Target, a helix-turn-helix domain-containing protein from Acetobacterium: MYLEERLEAIERKQEEIISQNTVILTLLKQEREPNLTFLSTKDFAEKAAISYAVARRIIKNGVLPEPICLKVAGQDRIHWPKFCEWLAVPGNAKKLEKI

Starting binder, a nanobody: QVQLVESGGGLVQPGGSLRLSCAASGSSFTFNLMGWYRQAPGEQRESVASMFGSGYALYADSVKGRFTISRDNAKNTVALQMNSLKPEDTAVYYCHAWRWSGDRSSDYWGQGTQVTVSS

This is the structural model for those sequences.
């Protein structure tokens, strides 16, 4: 493995760790001061006004890409602002029907 | 057929205010989500504010404290009160609505209204 490729792999891993830590810090702030950035499956269903069963299928079927849908400490989380932005991209709303 | 029509755009000085309004016609249902997006020349369309049918509002960090979204579900309207406007708020503002019903997911867009903040 060339040195430059090793350095790039390390940098990608560092970016991934920073991203995970950022999400964790945001979730900790949400527990102390309710912030609707990252939603549980239940909160996502309530905010989107869809059934829990539909929300769970959307999450499990992989329709929502990272960083919109991700696991943090083994729990599914939805980045609500990014979901809203994703939903507004032409064609993406229809992808939700493919579950 | 559902149509979204924006109004209230215009030219305003920095520090000024505008109120945008969006009316939905051709539907007898309440949308799951209504929101405002904006696009400046050469930039990607970005979320400004959105509101669920429950009344919960979400704002982009850049507009928090200055913009207020509101909905009238009975009239299928959404409004955006824009205060303390800055030149960087200059963009075409679009109304967006999303509906989920009967395993169908549909979204709708308005034609946009220009907001220009300039001295």
């Amino acid at each position: 493995m060339y040195l430059e490729e090793r350095l790039e792999a390390i940098e990608r891993k560092q970016e991934e760790i920073i991203s995970q830590n950022t999400v964790i810090l945001t979730l900790l702030k949400q527990e102390r001061e309710p912030n609707l950035t990252f939603l549980s499956t239940k909160d996502f269903a309530e905010k989107a006004a869809i059934s829990y069963a539909v929300a769970r299928r959307i999450i499990k079927n992989g329709v929502l890409p990272e960083p919109i849908c991700l696991k943090v400490a083994g729990q599914d989380r939805i980045h609500w602002p990014k979901f809203c932005e994703w939903l507004a991209v032409p064609g993406n709303a229809k992808k939700l029907e493919k579950i | 057929q559902v149509q979204l029509v924006e109004s209230g755009g215009g030219l305003v000085q920095p520090g000024g205010s505008l109120r945008l309004s969006c009316a939905a016609s051709g539907s007898s249902f309440t949308f799951n989500l209504m929101g405002w997006y904006r696009q400046a020349p050469g930039e990607q369309r970005e979320s400004v504010a959105s509101m669920f049918g429950s009344g919960y509002a979400l704002y982009a960090d850049s507009v928090k404290g200055r913009f207020t979204i509101s909905r009238d579900n009975a009239k299928n309207t959404v409004a955006l009160q824009m205060n303390s406007l800055k030149p960087e708020d200059t963009a075409v503002y679009y109304c967006h609505a999303w509906r989920w019903s009967g395993d169908r997911s549909s979204d709708y867009w308005g034609q946009g209204t220009q907001v220009t903040v300039s001295s």

The site is mostly helical, combining target residues between Glu46 and Arg57 with others between Trp80 and Ile99. It offers nonpolar side chains, accessible backbone and several charges to the nanobody's framework and three binding loops, CDR1 to CDR3. Numbering is sequential along each chain and follows no antibody scheme.

All structures and effects on binding described here come from computation, not from measurement. Each design is made from, and compared with, the best so far, called the working design.

## Design 1

What follows from His96→Gly and Asp103→Lys in the binder's CDR3?

Result: A large predicted loss in affinity. His96 rests against target Ala88, while Asp103 only grazes target Val54 and Glu97. The variant cannot be placed reliably, so its contacts are unknown. Glycine removes a packing side chain and lysine reverses a charge, and either could be responsible.

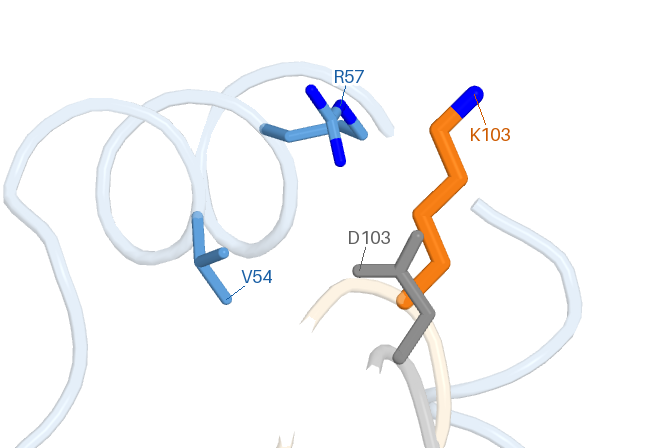
Asp103→Lys near target Val54 and Arg57, with the old side chain gray, the new one orange and target residues blue. In every panel, a dashed line is a polar contact in that particular model; the text counts only contacts that most of the models share.

## Design 2

How does the binder fare with Asn32→Asp in CDR1 and Asp103→Ser in CDR3?

Result: It is predicted to bind far worse. Asn32 hydrogen-bonds to the backbone of target Ala48 and Ala49, and the variant has no dependable placement. Aspartate keeps asparagine's shape but loses its hydrogen-bond donor, a plausible cause that cannot be separated from the serine's effect.

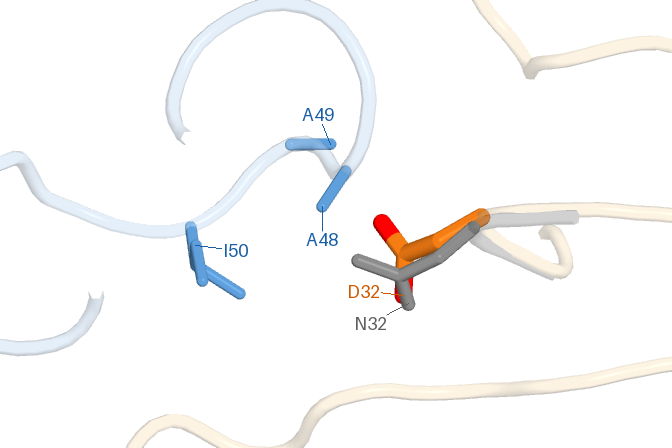
Asn32→Asp laid onto the earlier pose, beside target Ala48, Ala49 and Ile50.

## Design 3

What does Trp98→Gln alone do in CDR3?

Result: It is expected to reduce affinity greatly. The tryptophan lies against target Ala48, Leu87 and Leu96, bridging both parts of the site. With glutamine, no convincing complex emerges, probably because a smaller, polar side chain cannot cover this nonpolar patch.

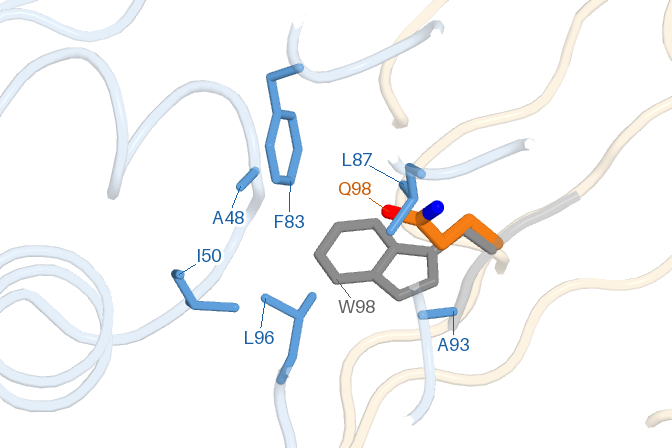
Trp98→Gln laid onto the earlier pose, among target residues including Ala48, Leu87 and Leu96.

## Design 4

What happens when Tyr56→His in CDR2 accompanies Asp107→Asn in CDR3?

Result: The modelled interaction gets much weaker. Tyr56 contacts target Leu36 and Asp107 contacts target Ala93, but where their replacements sit is uncertain. The smaller ring, the lost negative charge or both may matter.

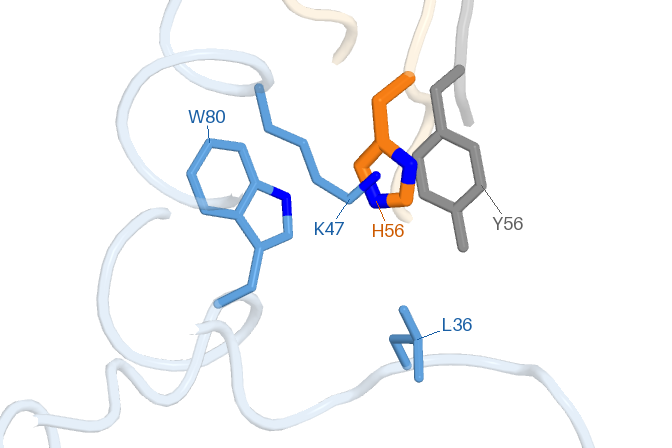
Tyr56→His with target Leu36, Lys47 and Trp80.

## Design 5

How does His96→Phe in CDR3 compare with the working design?

Result: It is inferior by the score. Phenylalanine keeps histidine's contact with target Ala88 and adds target Leu87. Elsewhere, binder Arg104 gains packing against target Glu97, while binder Ser47 leaves target Glu85. A nonpolar ring looks suited to these neighbours, and the contacts do not clearly explain the loss.

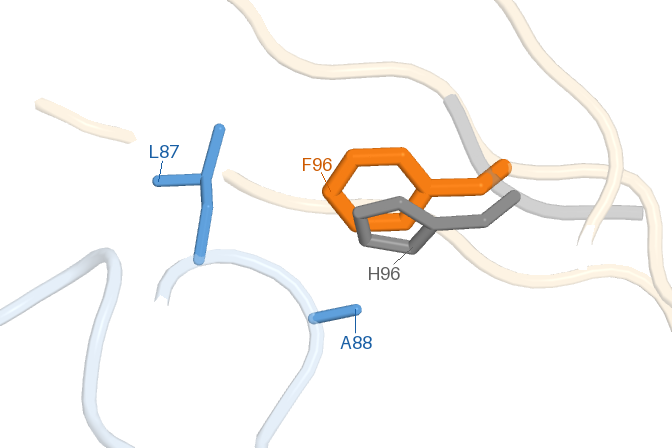
His96→Phe with target Leu87 and Ala88.

## Design 6

What is the effect of Asn32→Arg in CDR1?

Result: A large predicted loss. Asparagine's short amide bonds to the backbone of target Ala48 and Ala49, whereas the arginine variant finds no clear binding position. Arginine can donate hydrogen bonds too, but is probably too long for this spacing.

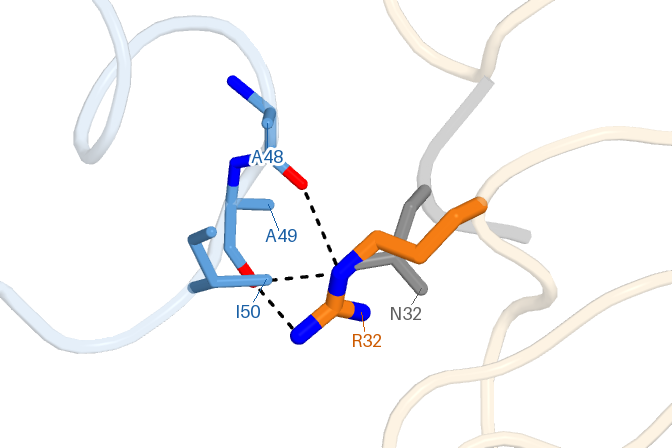
Asn32→Arg with target Ala48, Ala49 and Ile50.

## Design 7

What comes of lengthening a CDR3 side chain with Asp107→Glu?

Result: The design is predicted to bind far worse. Aspartate sits against target Ala93, and with glutamate the complex becomes uncertain. Since the charge is unchanged, side-chain length or local loop geometry seems to matter.

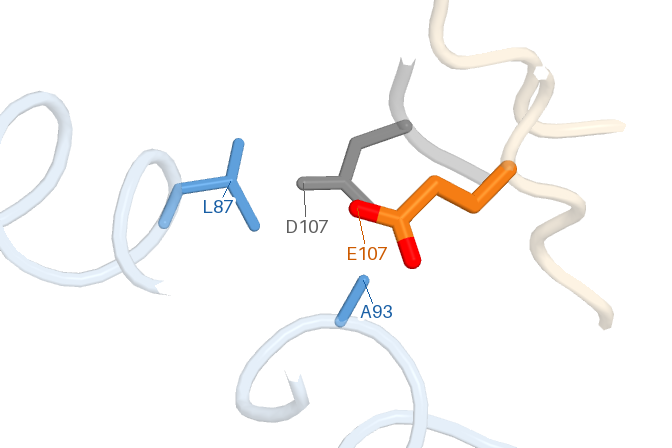
Asp107→Glu with target Leu87 and Ala93.

## Design 8

How does the binder respond to Asp103→Trp in CDR3?

Result: The modelled interaction gets much weaker. Aspartate only brushes target Val54 and Glu97, and the variant has no trustworthy placement, so contacts explain little. A bulky ring may disturb the loop, or the negative charge may be useful.

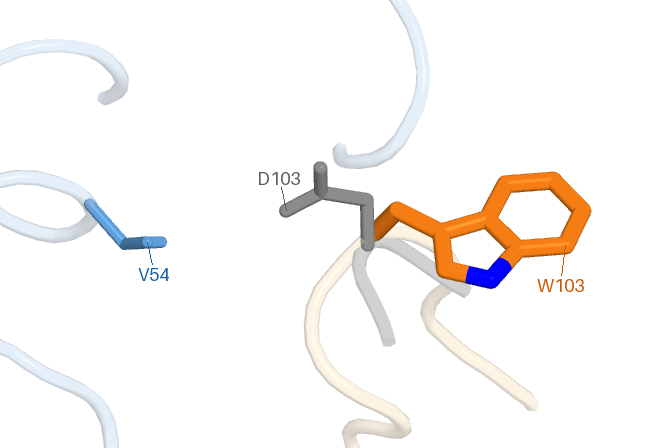
Asp103→Trp laid onto the earlier pose, near target Val54.

## Design 9

What follows from Tyr56→Trp in CDR2?

Result: It is expected to enhance affinity, and this becomes the working design. Tyrosine's contact with target Leu36 gives way to tryptophan's with target Lys47, while binder Ser47 loses touch with target Glu85. Lysine's long hydrocarbon stem can pair well with a broad aromatic face, which may account for the gain.

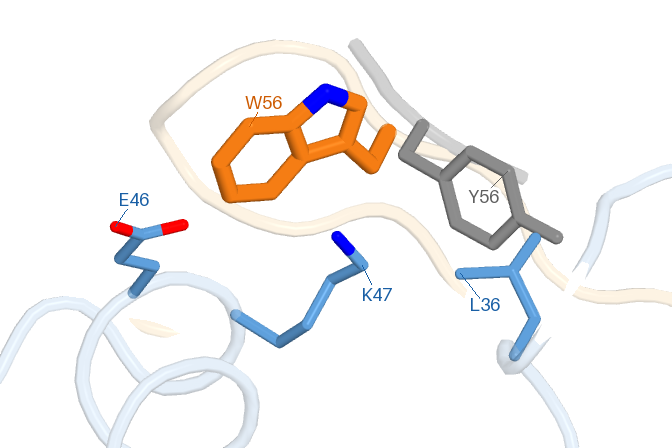
Tyr56→Trp with target Leu36, Glu46 and Lys47.

## Design 10

With Trp56 in place, what do Phe52→Tyr in CDR2 and Trp100→Arg in CDR3 do?

Result: They bring a large predicted loss. Phe52 contacts target Lys47 and Trp80, and Trp100 covers target Ile50, Val54, Leu96, Glu97 and Ile99. The variant's position is unresolved. Putting a charge on that mostly nonpolar patch is a likely cost, though tyrosine's added hydroxyl could contribute.

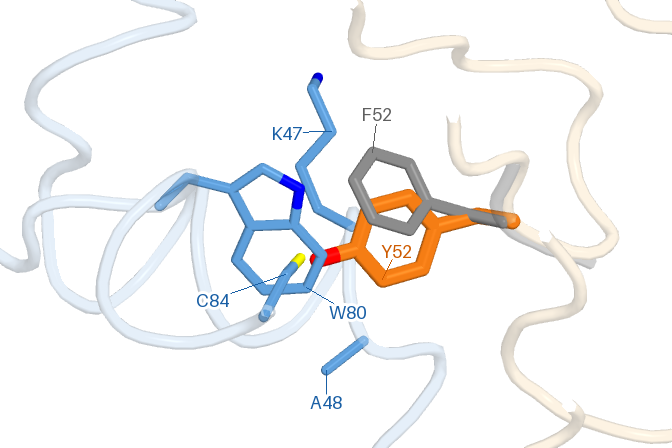
Phe52→Tyr laid onto the earlier pose, with target Lys47, Ala48, Trp80 and Cys84.

## Design 11

What happens with Arg104→Ala in CDR3?

Result: The design is far inferior by the score. Arginine lies near the like charge of target Lys94, but also leans on target Glu97 and forms a salt bridge with it. Alanine yields no reliable complex, suggesting that the pairing is worth more than any relief from repulsion.

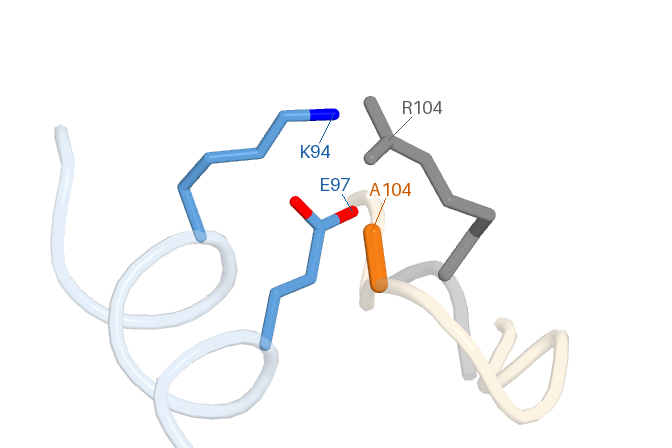
Arg104→Ala laid onto the earlier pose, with target Lys94 and Glu97.

## Design 12

How do Phe52→Leu in CDR2 and Ser105→Val in CDR3 fare together?

Result: They are expected to reduce affinity sharply. Phe52 meets target Lys47 and Trp80. Ser105 hydrogen-bonds to the backbone of target Ala93, and its own backbone bonds to target Lys94 and Glu97. The variant cannot be positioned with confidence. Valine's branching and lack of a hydroxyl could upset this network, but neither substitution is tested alone.

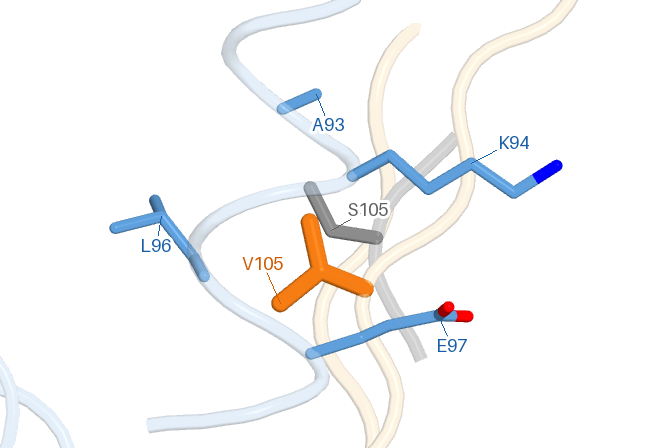
Ser105→Val with target Ala93, Lys94, Leu96 and Glu97.

## Design 13

What is the effect of Leu33→Tyr in CDR1?

Result: The design is predicted to bind worse. Leucine touches target Trp80 in the working design, whereas tyrosine touches target Cys84. Binder Ser105 also loses its backbone hydrogen bond to target Lys94, so the larger ring may shift how the nanobody sits.

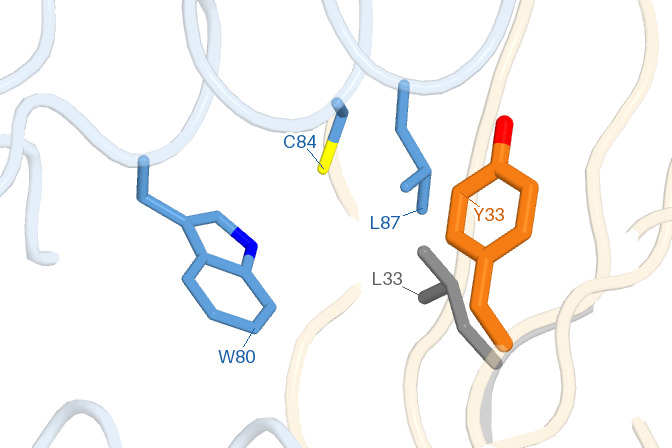
Leu33→Tyr with target Trp80, Cys84 and Leu87.

## Design 14

What comes of pairing Asn32→Ile in CDR1 with Arg104→Tyr in CDR3?

Result: The modelled interaction gets far weaker, with no well-defined arrangement. Isoleucine's side chain cannot reproduce asparagine's hydrogen bonds to target Ala48 and Ala49, and tyrosine cannot form arginine's salt bridge with target Glu97. Each probably costs something, in unknown proportion.

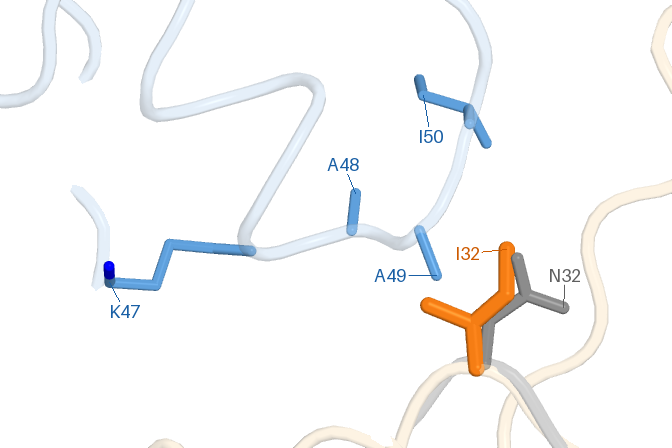
Asn32→Ile laid onto the earlier pose, with target Lys47 through Ile50.

## Design 15

How does Ser105→His in CDR3 fare by itself?

Result: A large predicted loss. Serine nestles against target Glu97 while bonding to target Ala93, Lys94 and Glu97. Histidine's contacts cannot be assigned reliably, but its ring probably needs more room than this close approach allows.

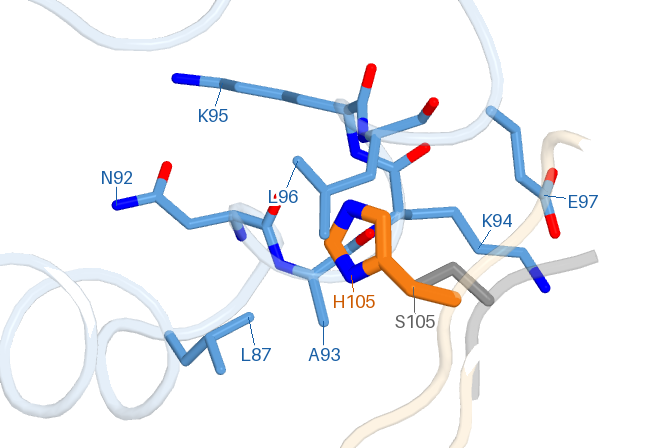
Ser105→His laid onto the earlier pose, among target residues including Ala93, Lys94 and Glu97.

## Design 16

What do Phe52→Pro and Ala57→Pro do in CDR2?

Result: They bring a large predicted gain, and both join Trp56 in the working design. Pro52 keeps phenylalanine's contact with target Lys47 but not with target Trp80. Binder position 57 has no consistent target contact before or after. Binder Leu33 gains target Cys84 and binder Trp98 gains target Phe83, while Trp56 stops packing against target Lys47.

Proline restricts the backbone, so the pair may shape CDR2 in a way that seats the other loops better. Neither proline can be credited alone.

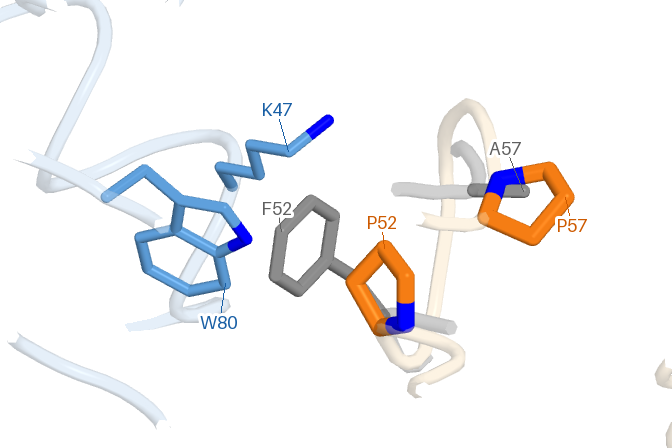
Phe52→Pro and Ala57→Pro with target Lys47 and Trp80.

## Design 17

With both prolines present, what follows from Ser105→Lys in CDR3?

Result: The design is far inferior by the score. Serine's hydrogen bonds to target Ala93 and Glu97 disappear, and lysine only skims Glu97. Binder His96 loses target Ala88, and binder Trp98 loses target Ala48 and Phe83.

New hydrogen bonds link binder Ser54 to target Glu46 and binder Ser106 to target Glu97, and binder Trp100 reaches target Ile58. The long side chain seems to displace the nanobody, and the new contacts apparently fail to compensate.

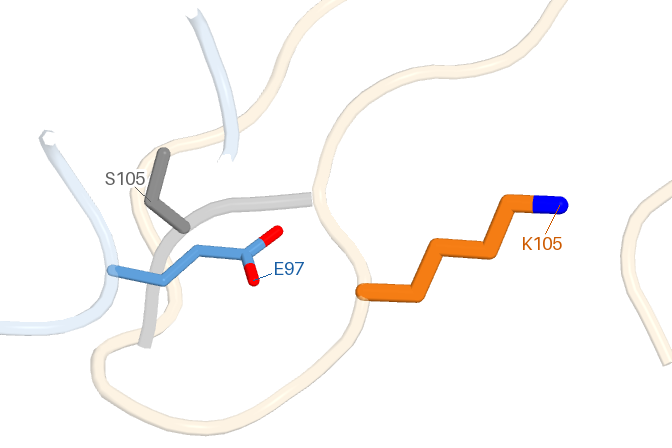
Ser105→Lys near target Glu97, with the old binder laid onto the new pose.

## Design 18

What happens with Leu58→Arg in CDR2 and Ser105→Thr in CDR3?

Result: The design is predicted to bind far worse. Leu58 rests on target Pro81 and Ser105 bonds to target Ala93 and Glu97, but the variant has no credible placement. Threonine keeps a hydroxyl yet adds a methyl that may crowd the site, while arginine brings charge to a nonpolar contact. Either could explain the loss.

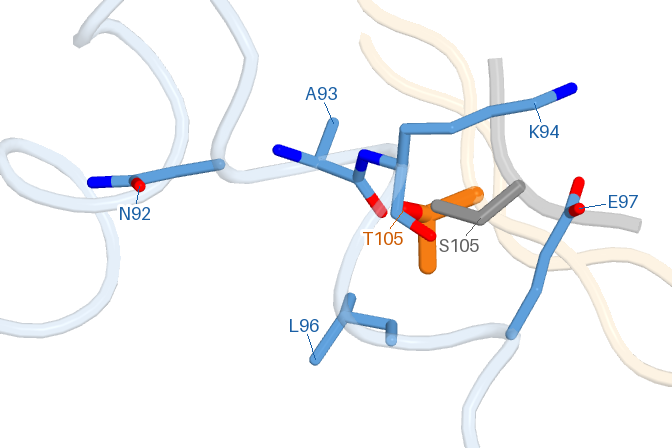
Ser105→Thr laid onto the earlier pose, among target residues including Ala93, Lys94 and Glu97.

## What the predictions favor

The best overall is Design 16, which carries Phe52→Pro, Tyr56→Trp and Ala57→Pro. Its complex is modelled with confidence, and it is predicted to bind far better than the starting nanobody.

Final sequence: QVQLVESGGGLVQPGGSLRLSCAASGSSFTFNLMGWYRQAPGEQRESVASMPGSGWPLYADSVKGRFTISRDNAKNTVALQMNSLKPEDTAVYYCHAWRWSGDRSSDYWGQGTQVTVSS

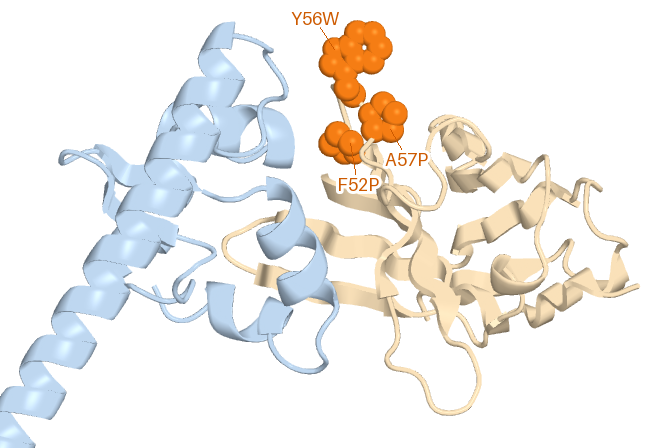
The final complex, with the target pale blue, the binder pale orange and side chains that differ from the start as orange spheres.

The predictions favor large aromatic CDR3 side chains over the target's nonpolar surface. Binder Trp98 covers target Ala48, Phe83, Leu87 and Leu96, and binder Trp100 covers target Ile50, Val54, Leu96 and Ile99, although only Trp98 is tested alone. Binder His96 and the untested framework residues Tyr37 and Trp109 gather around target Ala88.

Around this core, the favored polar residues are closely fitted: binder Asn32 and Ser105 for hydrogen bonds to target backbone, a short Asp107 beside target Ala93, and Arg104 paired with target Glu97. Binder Asp103 forms a salt bridge with target Arg57 in the final model.

The predicted gains come from CDR2, near target Lys47, with tryptophan at binder position 56 and prolines together at 52 and 57. Trp56 ends up bonding to that lysine through its own backbone, so loop shape may count as much as side-chain packing.

In the binder, the predictions argue against bulkier residues at positions 32, 33, 103, 105 and 107, phenylalanine at 96, a smaller polar residue at 98, and trimming away the arginine side chain at 104.